# Substitutions in a nanobody designed against a DUF3347 protein

The target was a DUF3347 domain-containing protein from Bacteroidota.

Target sequence: MKNCMKSIVVIFVFLVGLQHVNAQETVLKEVLLTTLNSVNELDLSNLKTEDLMEYNTGLTDRIYEILESDKVEKEKVEAMKILSNDTERDLTDLLGKKMHKKYVKLMEDQLKPLIKKDKTLKHLF

Starting nanobody, numbered sequentially rather than by an antibody scheme: QVQLQESGGGLVQAGGSLRLSCAASGRTDSIDIVAWFRQTPGKEREFVAAITLYNGITLYADSVKGRLTISRGNAKNTVSLQMNVLKPDDTAVYYCAAIELTGRGPYWYWGQGTQVTVSS

A model of the two together, with the target as the first chain:
Amino acid sequence: MKNCMKSIVVIFVFLVGLQHVNAQETVLKEVLLTTLNSVNELDLSNLKTEDLMEYNTGLTDRIYEILESDKVEKEKVEAMKILSNDTERDLTDLLGKKMHKKYVKLMEDQLKPLIKKDKTLKHLF
Amino acid sequence: QVQLQESGGGLVQAGGSLRLSCAASGRTDSIDIVAWFRQTPGKEREFVAAITLYNGITLYADSVKGRLTISRGNAKNTVSLQMNVLKPDDTAVYYCAAIELTGRGPYWYWGQGTQVTVSS
């Protein structure tokens, strides 16, 4: 069985929900982007860090495009799964296999307290 | 279910410092993010700073970067906003907000606000 809970995209969408996003939720979009860019613990070059930050800006925008769309919940979940697969490929290409694995682990560790408390993760999968 | 009480506001001269505090009570273990907003009369509330309690990430509005610091307070269930090099433009009512993240969307709780007045 595929472990979708390890995808960065799925984790963040699950935490912020699939409902329509309003102006107050701009703070949450910035929290998401800042979290994705919190890579000081990784040994990345300045150039790789800049490339990653540019990618994450686009990723965050695409996540919020799906959240803000008029799709029904089932369609939003499917779009997020496609985005998650594309993201895993793109980050592997950008970072390389080993560094991508470290990056995913870092993101999971930062979100672990939220994942453990939220029983609705089972509902989405 | 969550109540927030701001404190630490007041009158301060330009260039001075002030420390705001936000104390939470009730179901405080459900709070994931604490944020500060500010509002001047006739304008909408403006984001100032936020801290994620689950992983300690902080973020700031561009207008306050380098001058304000959000952190967990010394007392349990508190968050502080250290405000340095204050300007007259920082005059506002400052509100604490708490955010509970859920799989069905976020839920927001608000304090009643504390006045900060910066004189020239």

All structures here were computed, and every effect on binding comes from a calculated interface score, not from a measurement.

1. The first variant combined D32M in CDR1 with I57Y in CDR2. The binder's D32 had formed a salt bridge with target K117 and rested against L114, while its I57 lay on target T34 and T35. The predicted effect was strongly negative, and the starting design remained the baseline. The variant could not be placed reliably on the target, so its contacts are unknown. Removing a charge pair and putting a bulky ring against the threonines were both plausible costs, but they could not be separated.

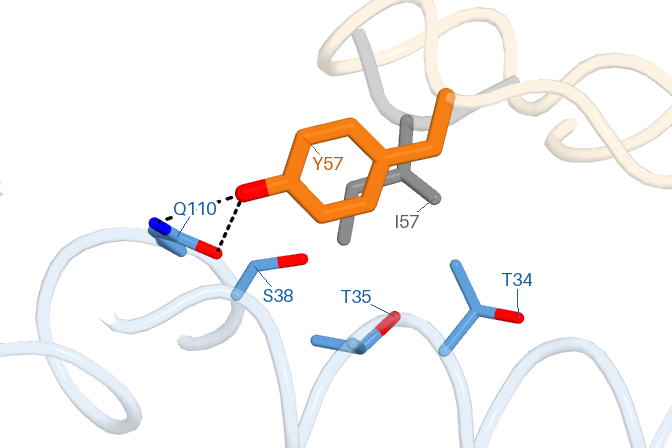
Substitution I57Y near target T34, T35, S38 and Q110, with the old side chain in gray, the new one in orange and target residues in blue. Each close-up shows one of several predicted models, with close polar atoms joined by dashes; the text goes by what most predictions agree on, which may be fewer bonds.

2. D29S replaced a CDR1 aspartate that had no consistent contact with the target. Predicted binding was essentially unchanged, and the baseline stood. The serine made no lasting contact either, which suggests that a charge lying outside the interface had been contributing little.

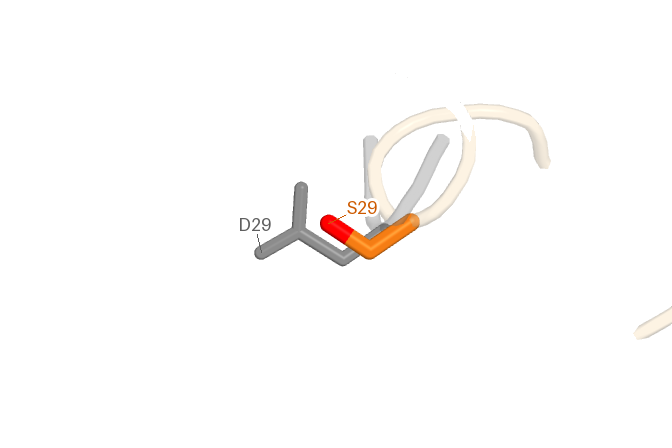
Substitution D29S, with no target residue near enough to be drawn.

3. Next came T58I in CDR2 and R104D in CDR3. The binder's T58 had made no regular contact, and its R104 only grazed target Q19. The variant was level with the baseline by the score and was not kept. I58 stayed clear of the target and D104 still just brushed Q19, while the binder's L101 picked up target L15. Even a charge reversal was tolerated in this pair, probably because both positions were peripheral.

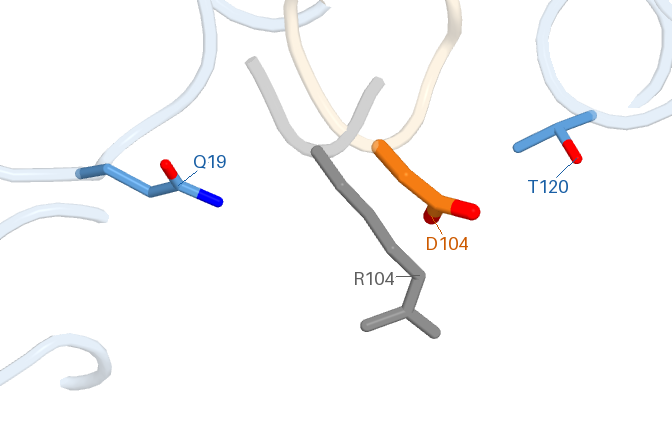
Substitution R104D with target Q19 and T120.

4. P106L altered a CDR3 proline that sat against target E25 and L28. It was predicted to diminish binding sharply and was discarded. No dependable binding arrangement emerged. Leucine is hydrophobic like proline, but it reaches farther and restrains the backbone less, so it may have fitted poorly at this partly polar spot.

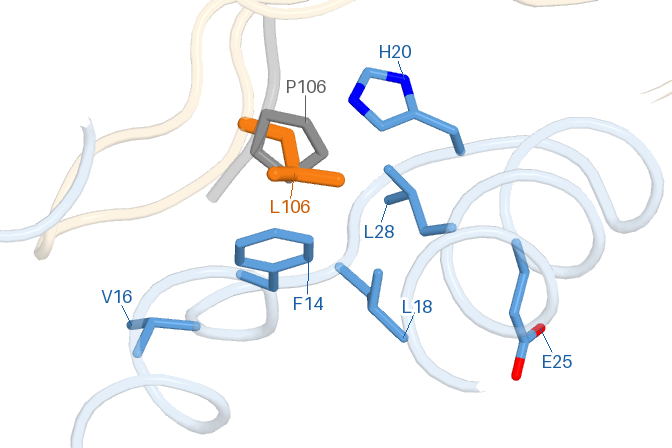
Substitution P106L among target residues including V16, E25 and L28.

5. D32Y and I57P were applied together, replacing the binder's aspartate at target L114 and K117 and its isoleucine at target T34 and T35. The result was inferior by the score, leaving the baseline as it was. Y32 lay against target L15, L111 and L114, and P57 still met both threonines. The binder's L101 reached target L15, and its G105 formed a backbone hydrogen bond with V16. However, the salt bridge disappeared, as did hydrogen bonds from binder S30 to target K117 and binder N55 to target Q110. The binder's I99 also left target L28. The new contacts apparently did not repay these losses, though neither substitution could be blamed individually.

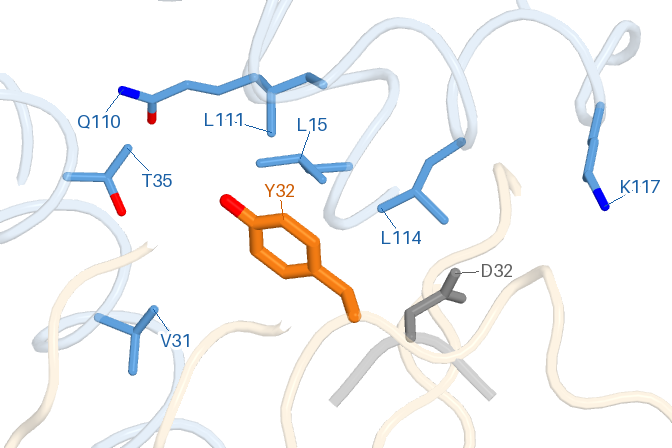
Substitution D32Y with surrounding target residues, including L15, L111, L114 and K117.

6. W108D exchanged a CDR3 tryptophan, which leaned on target Q24, for a small acidic residue. The predicted effect was neutral, and the tryptophan was retained. D108 stayed against Q24 and hydrogen-bonded to its backbone, but the whole nanobody shifted. The binder's F37, I99 and L101 gained contacts with target A23, Q24 and P113, respectively, while its S30 and D32 lost their hold on K117, and D32 left L114. Gains and losses seem to have balanced, a reminder that a steady score can hide a rearranged interface.

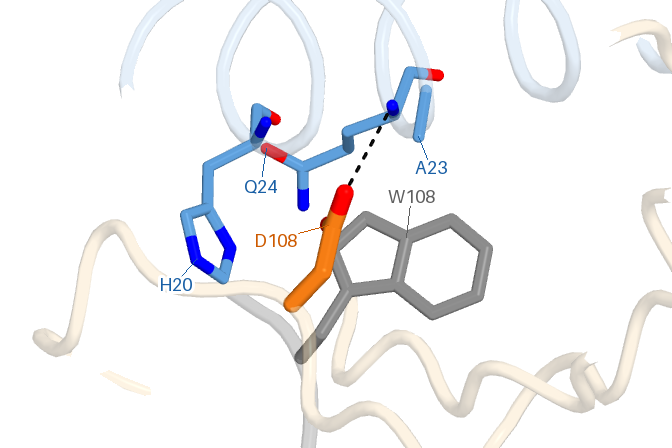
Substitution W108D beside target H20, A23 and Q24.

7. This variant paired S30R in CDR1 with L101F in CDR3. The backbone of binder S30 had hydrogen-bonded to target K117, and binder L101 had nestled against target L28 and L114. The score showed no real difference, so neither substitution was adopted. R30 preserved the hydrogen bond, as one might expect of a bond made by the main chain. F101 kept both leucine contacts and added target L15, suggesting that this hydrophobic patch had room for a ring without clearly rewarding it.

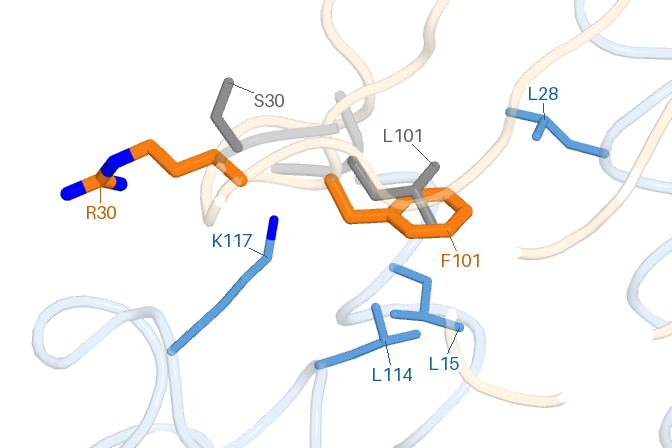
Substitutions L101F and S30R with target L15, L28, L114 and K117.

8. Y54M and I57T in CDR2 were combined with L101Y in CDR3. In the baseline, binder Y54 covered target P113 and L114, I57 met target T34 and T35, and L101 touched target L28 and L114. The variant was far inferior by the score and was dropped. Its position on the target was too uncertain to interpret. Given that phenylalanine had been tolerated at 101, burying the tyrosine hydroxyl among leucines was one possible problem, but the CDR2 substitutions could equally have been responsible.

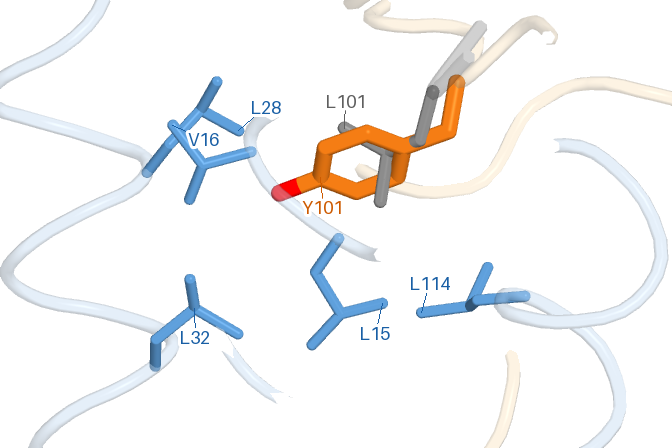
Substitution L101Y near target L15, V16, L28, L32 and L114.

9. N55S shortened a CDR2 residue that had hydrogen-bonded to target Q110. This substitution was predicted to boost binding, and the variant became the baseline. S55 touched Q110 without the hydrogen bond. Elsewhere, the binder's L101 gained target L15 and its T52 lost target V31. These contacts do not readily explain the gain, although they suggest that the hydrogen bond was dispensable.

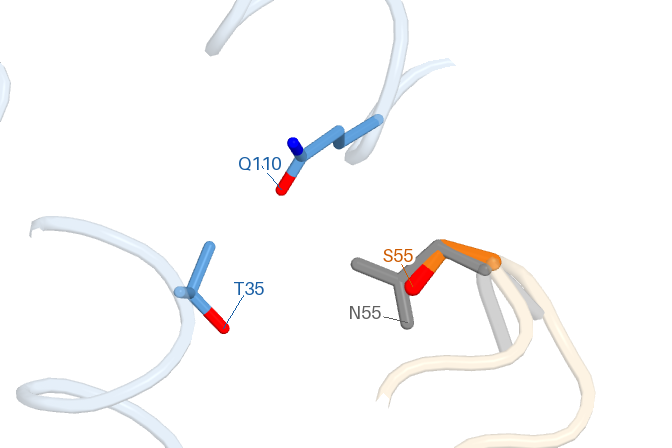
Substitution N55S with target T35 and Q110.

10. Y54H in CDR2 and P106E in CDR3 were then made in the S55 baseline. There, binder Y54 rested on target P113 and L114, and binder P106 on target V16 and L28. The predicted effect was strongly positive, and both substitutions were carried forward. H54 kept the P113 contact and hydrogen-bonded to both the side chain and the backbone of target D109, while E106 lay against target L28 and K117.

The nanobody also moved. Its D32 traded target L114 and K117 for P113 and a salt bridge with K116, its S30 lost the bond to K117, and its F37 reached target A23. Histidine is a compact hydrogen-bond donor suited to an aspartate, and glutamate suits a neighboring lysine better than leucine would. Either match might have favored the new arrangement, so the credit belongs to the pair.

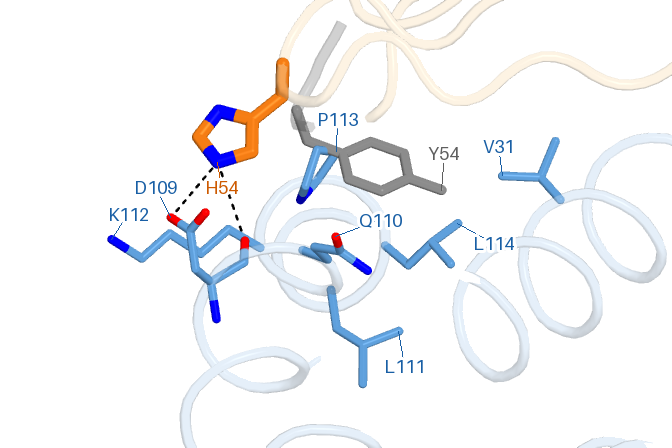
Substitution Y54H with target residues including D109, Q110, P113 and L114.

11. The next variant carried I57V in CDR2 with L101H and E106S in CDR3. Binder I57 had spanned target T34, T35, S38 and Q110. Binder L101 had contacted target L28, P113, L114 and K117, with E106 sharing L28 and K117. Together the substitutions were predicted to diminish binding greatly, and the baseline was kept. Modelling gave no trustworthy complex. The variant put a polar ring into a largely hydrophobic site, removed an acid beside a lysine and trimmed a packing side chain, any of which could have contributed.

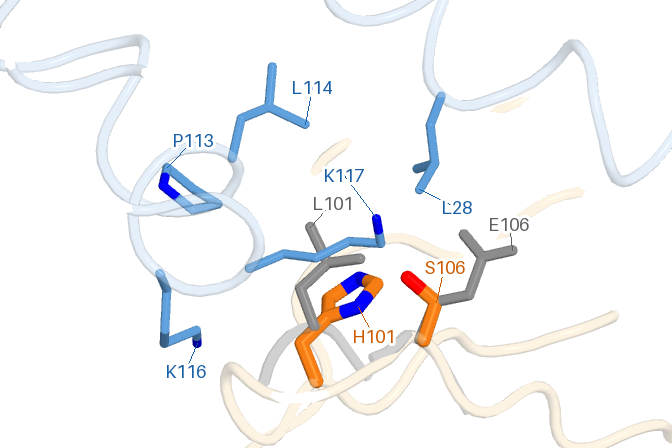
Substitutions L101H and E106S, laid onto the earlier design's pose, with target L28, P113, L114, K116 and K117.

12. T52I and S55N in CDR2 were joined by G103D in CDR3, with S55N restoring the original asparagine. Binder T52 and S55 had only skimmed target V31 and Q110, respectively, and G103 had made a backbone-to-backbone hydrogen bond with target K116. This variant was superior by the score and became the baseline.

I52 now sat properly against V31, N55 remained marginal, and D103 preserved the backbone bond. The binder's E106 formed a salt bridge with target K117 and its H54 packed against D109, although its I57 lost target T34 and T35. Better hydrophobic coverage of V31 and extra negative charge near the lysines are reasonable explanations, but no substitution was isolated. Because serine had helped earlier, the return to asparagine cannot be assumed to have contributed.

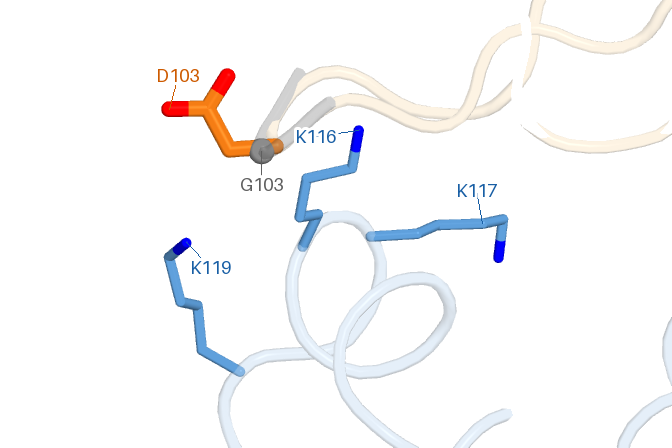
Substitution G103D near target K116, K117 and K119.

13. I33L in CDR1 and L59M in CDR2 were conservative hydrophobic exchanges. Binder I33 had touched target V31, and binder L59 had lain across target E30, V31 and T34. The predicted effect was large and negative, so both were rejected. The new side chains met the same target residues, and the only contact lost was between the binder's framework W110 and target Q24. That hardly accounts for so large a drop. The precise shape of the side chains around V31 may have mattered.

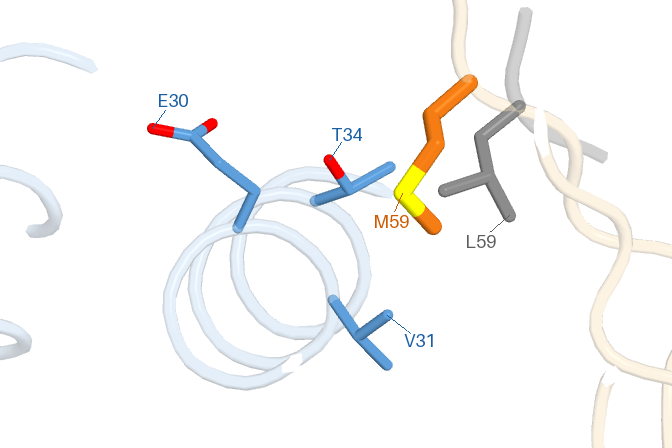
Substitution L59M against target E30, V31 and T34.

14. T102P changed a CDR3 threonine that was in only glancing contact with target K116 and K117. By the score, the variant was much inferior, and the baseline held. P102 made similarly faint contact, but its binder neighbors were disturbed: L101 left target L114, and D103 lost its backbone bond to K116. In CDR2, H54 exchanged packing on target D109 for K112, N55 bonded to the backbone of target Q110, and I57 regained target T35. Proline restricts backbone geometry and lacks an amide hydrogen, so it probably distorted the loop that positioned L101 and D103.

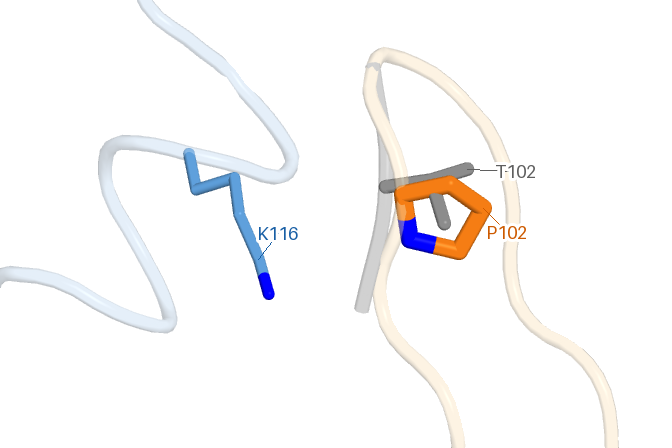
Substitution T102P beside target K116.

15. D32S replaced the CDR1 aspartate that rested on target P113 and formed a salt bridge with K116. It was predicted to diminish binding substantially and was not kept. The nanobody shifted, with S32 touching target L114 and hydrogen-bonding to its backbone. Binder S30 reached target K116, while binder H54 lost all contact with target D109, instead bonding to the backbone of Q110 and touching L114. This single substitution suggests that the aspartate helped hold the arrangement in which H54 could reach D109. The earlier variants lacking D32 had also fared poorly, although each changed position 57 too.

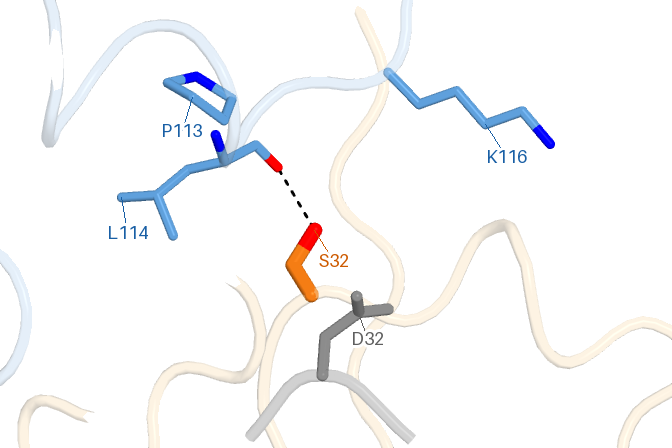
Substitution D32S with target P113, L114 and K116.

The best design overall was variant 12, which differed from the start by T52I, Y54H, G103D and P106E. It was far superior to the starting nanobody by the score, and its interface was predicted with confidence.

Final sequence: QVQLQESGGGLVQAGGSLRLSCAASGRTDSIDIVAWFRQTPGKEREFVAAIILHNGITLYADSVKGRLTISRGNAKNTVSLQMNVLKPDDTAVYYCAAIELTDRGEYWYWGQGTQVTVSS

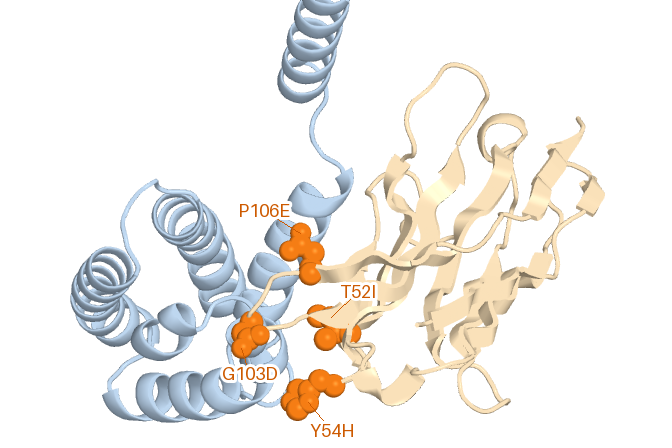
The whole final complex, with the target in pale blue, the binder in pale orange and side chains that differ from the start as orange spheres.

For this target, the predictions favor a binder that covers the helical surface around V27, L28 and V31 with well-fitted hydrophobic side chains. In the nanobody, framework F37 and F47 met target V27, while I33, I52 and L59 gathered around target V31. Binder L101 linked target L28 to P113 and L114. At the margins, binder W108 and W110 lay on target Q24, and I57 on target S38.

Along the target's charged stretch from D109 to K117, the predictions favor polar partners: a histidine at binder position 54 for D109, an aspartate at 32 for K116, and a glutamate at 106 for K117. They also favor a CDR3 shape that lets the backbone at position 103 bond to target K116. Of these side chains, only the aspartate at 32 was tested alone.

The predictions argue against serine at binder position 32, proline at 102 and leucine at 106. Polar rings at 101, replacements of I57 and the I33L and L59M pair also call for caution, though that evidence came only from combined substitutions. Changes at binder positions 29, 30, 58, 104 and 108 were tolerated in the starting design but brought no predicted gain.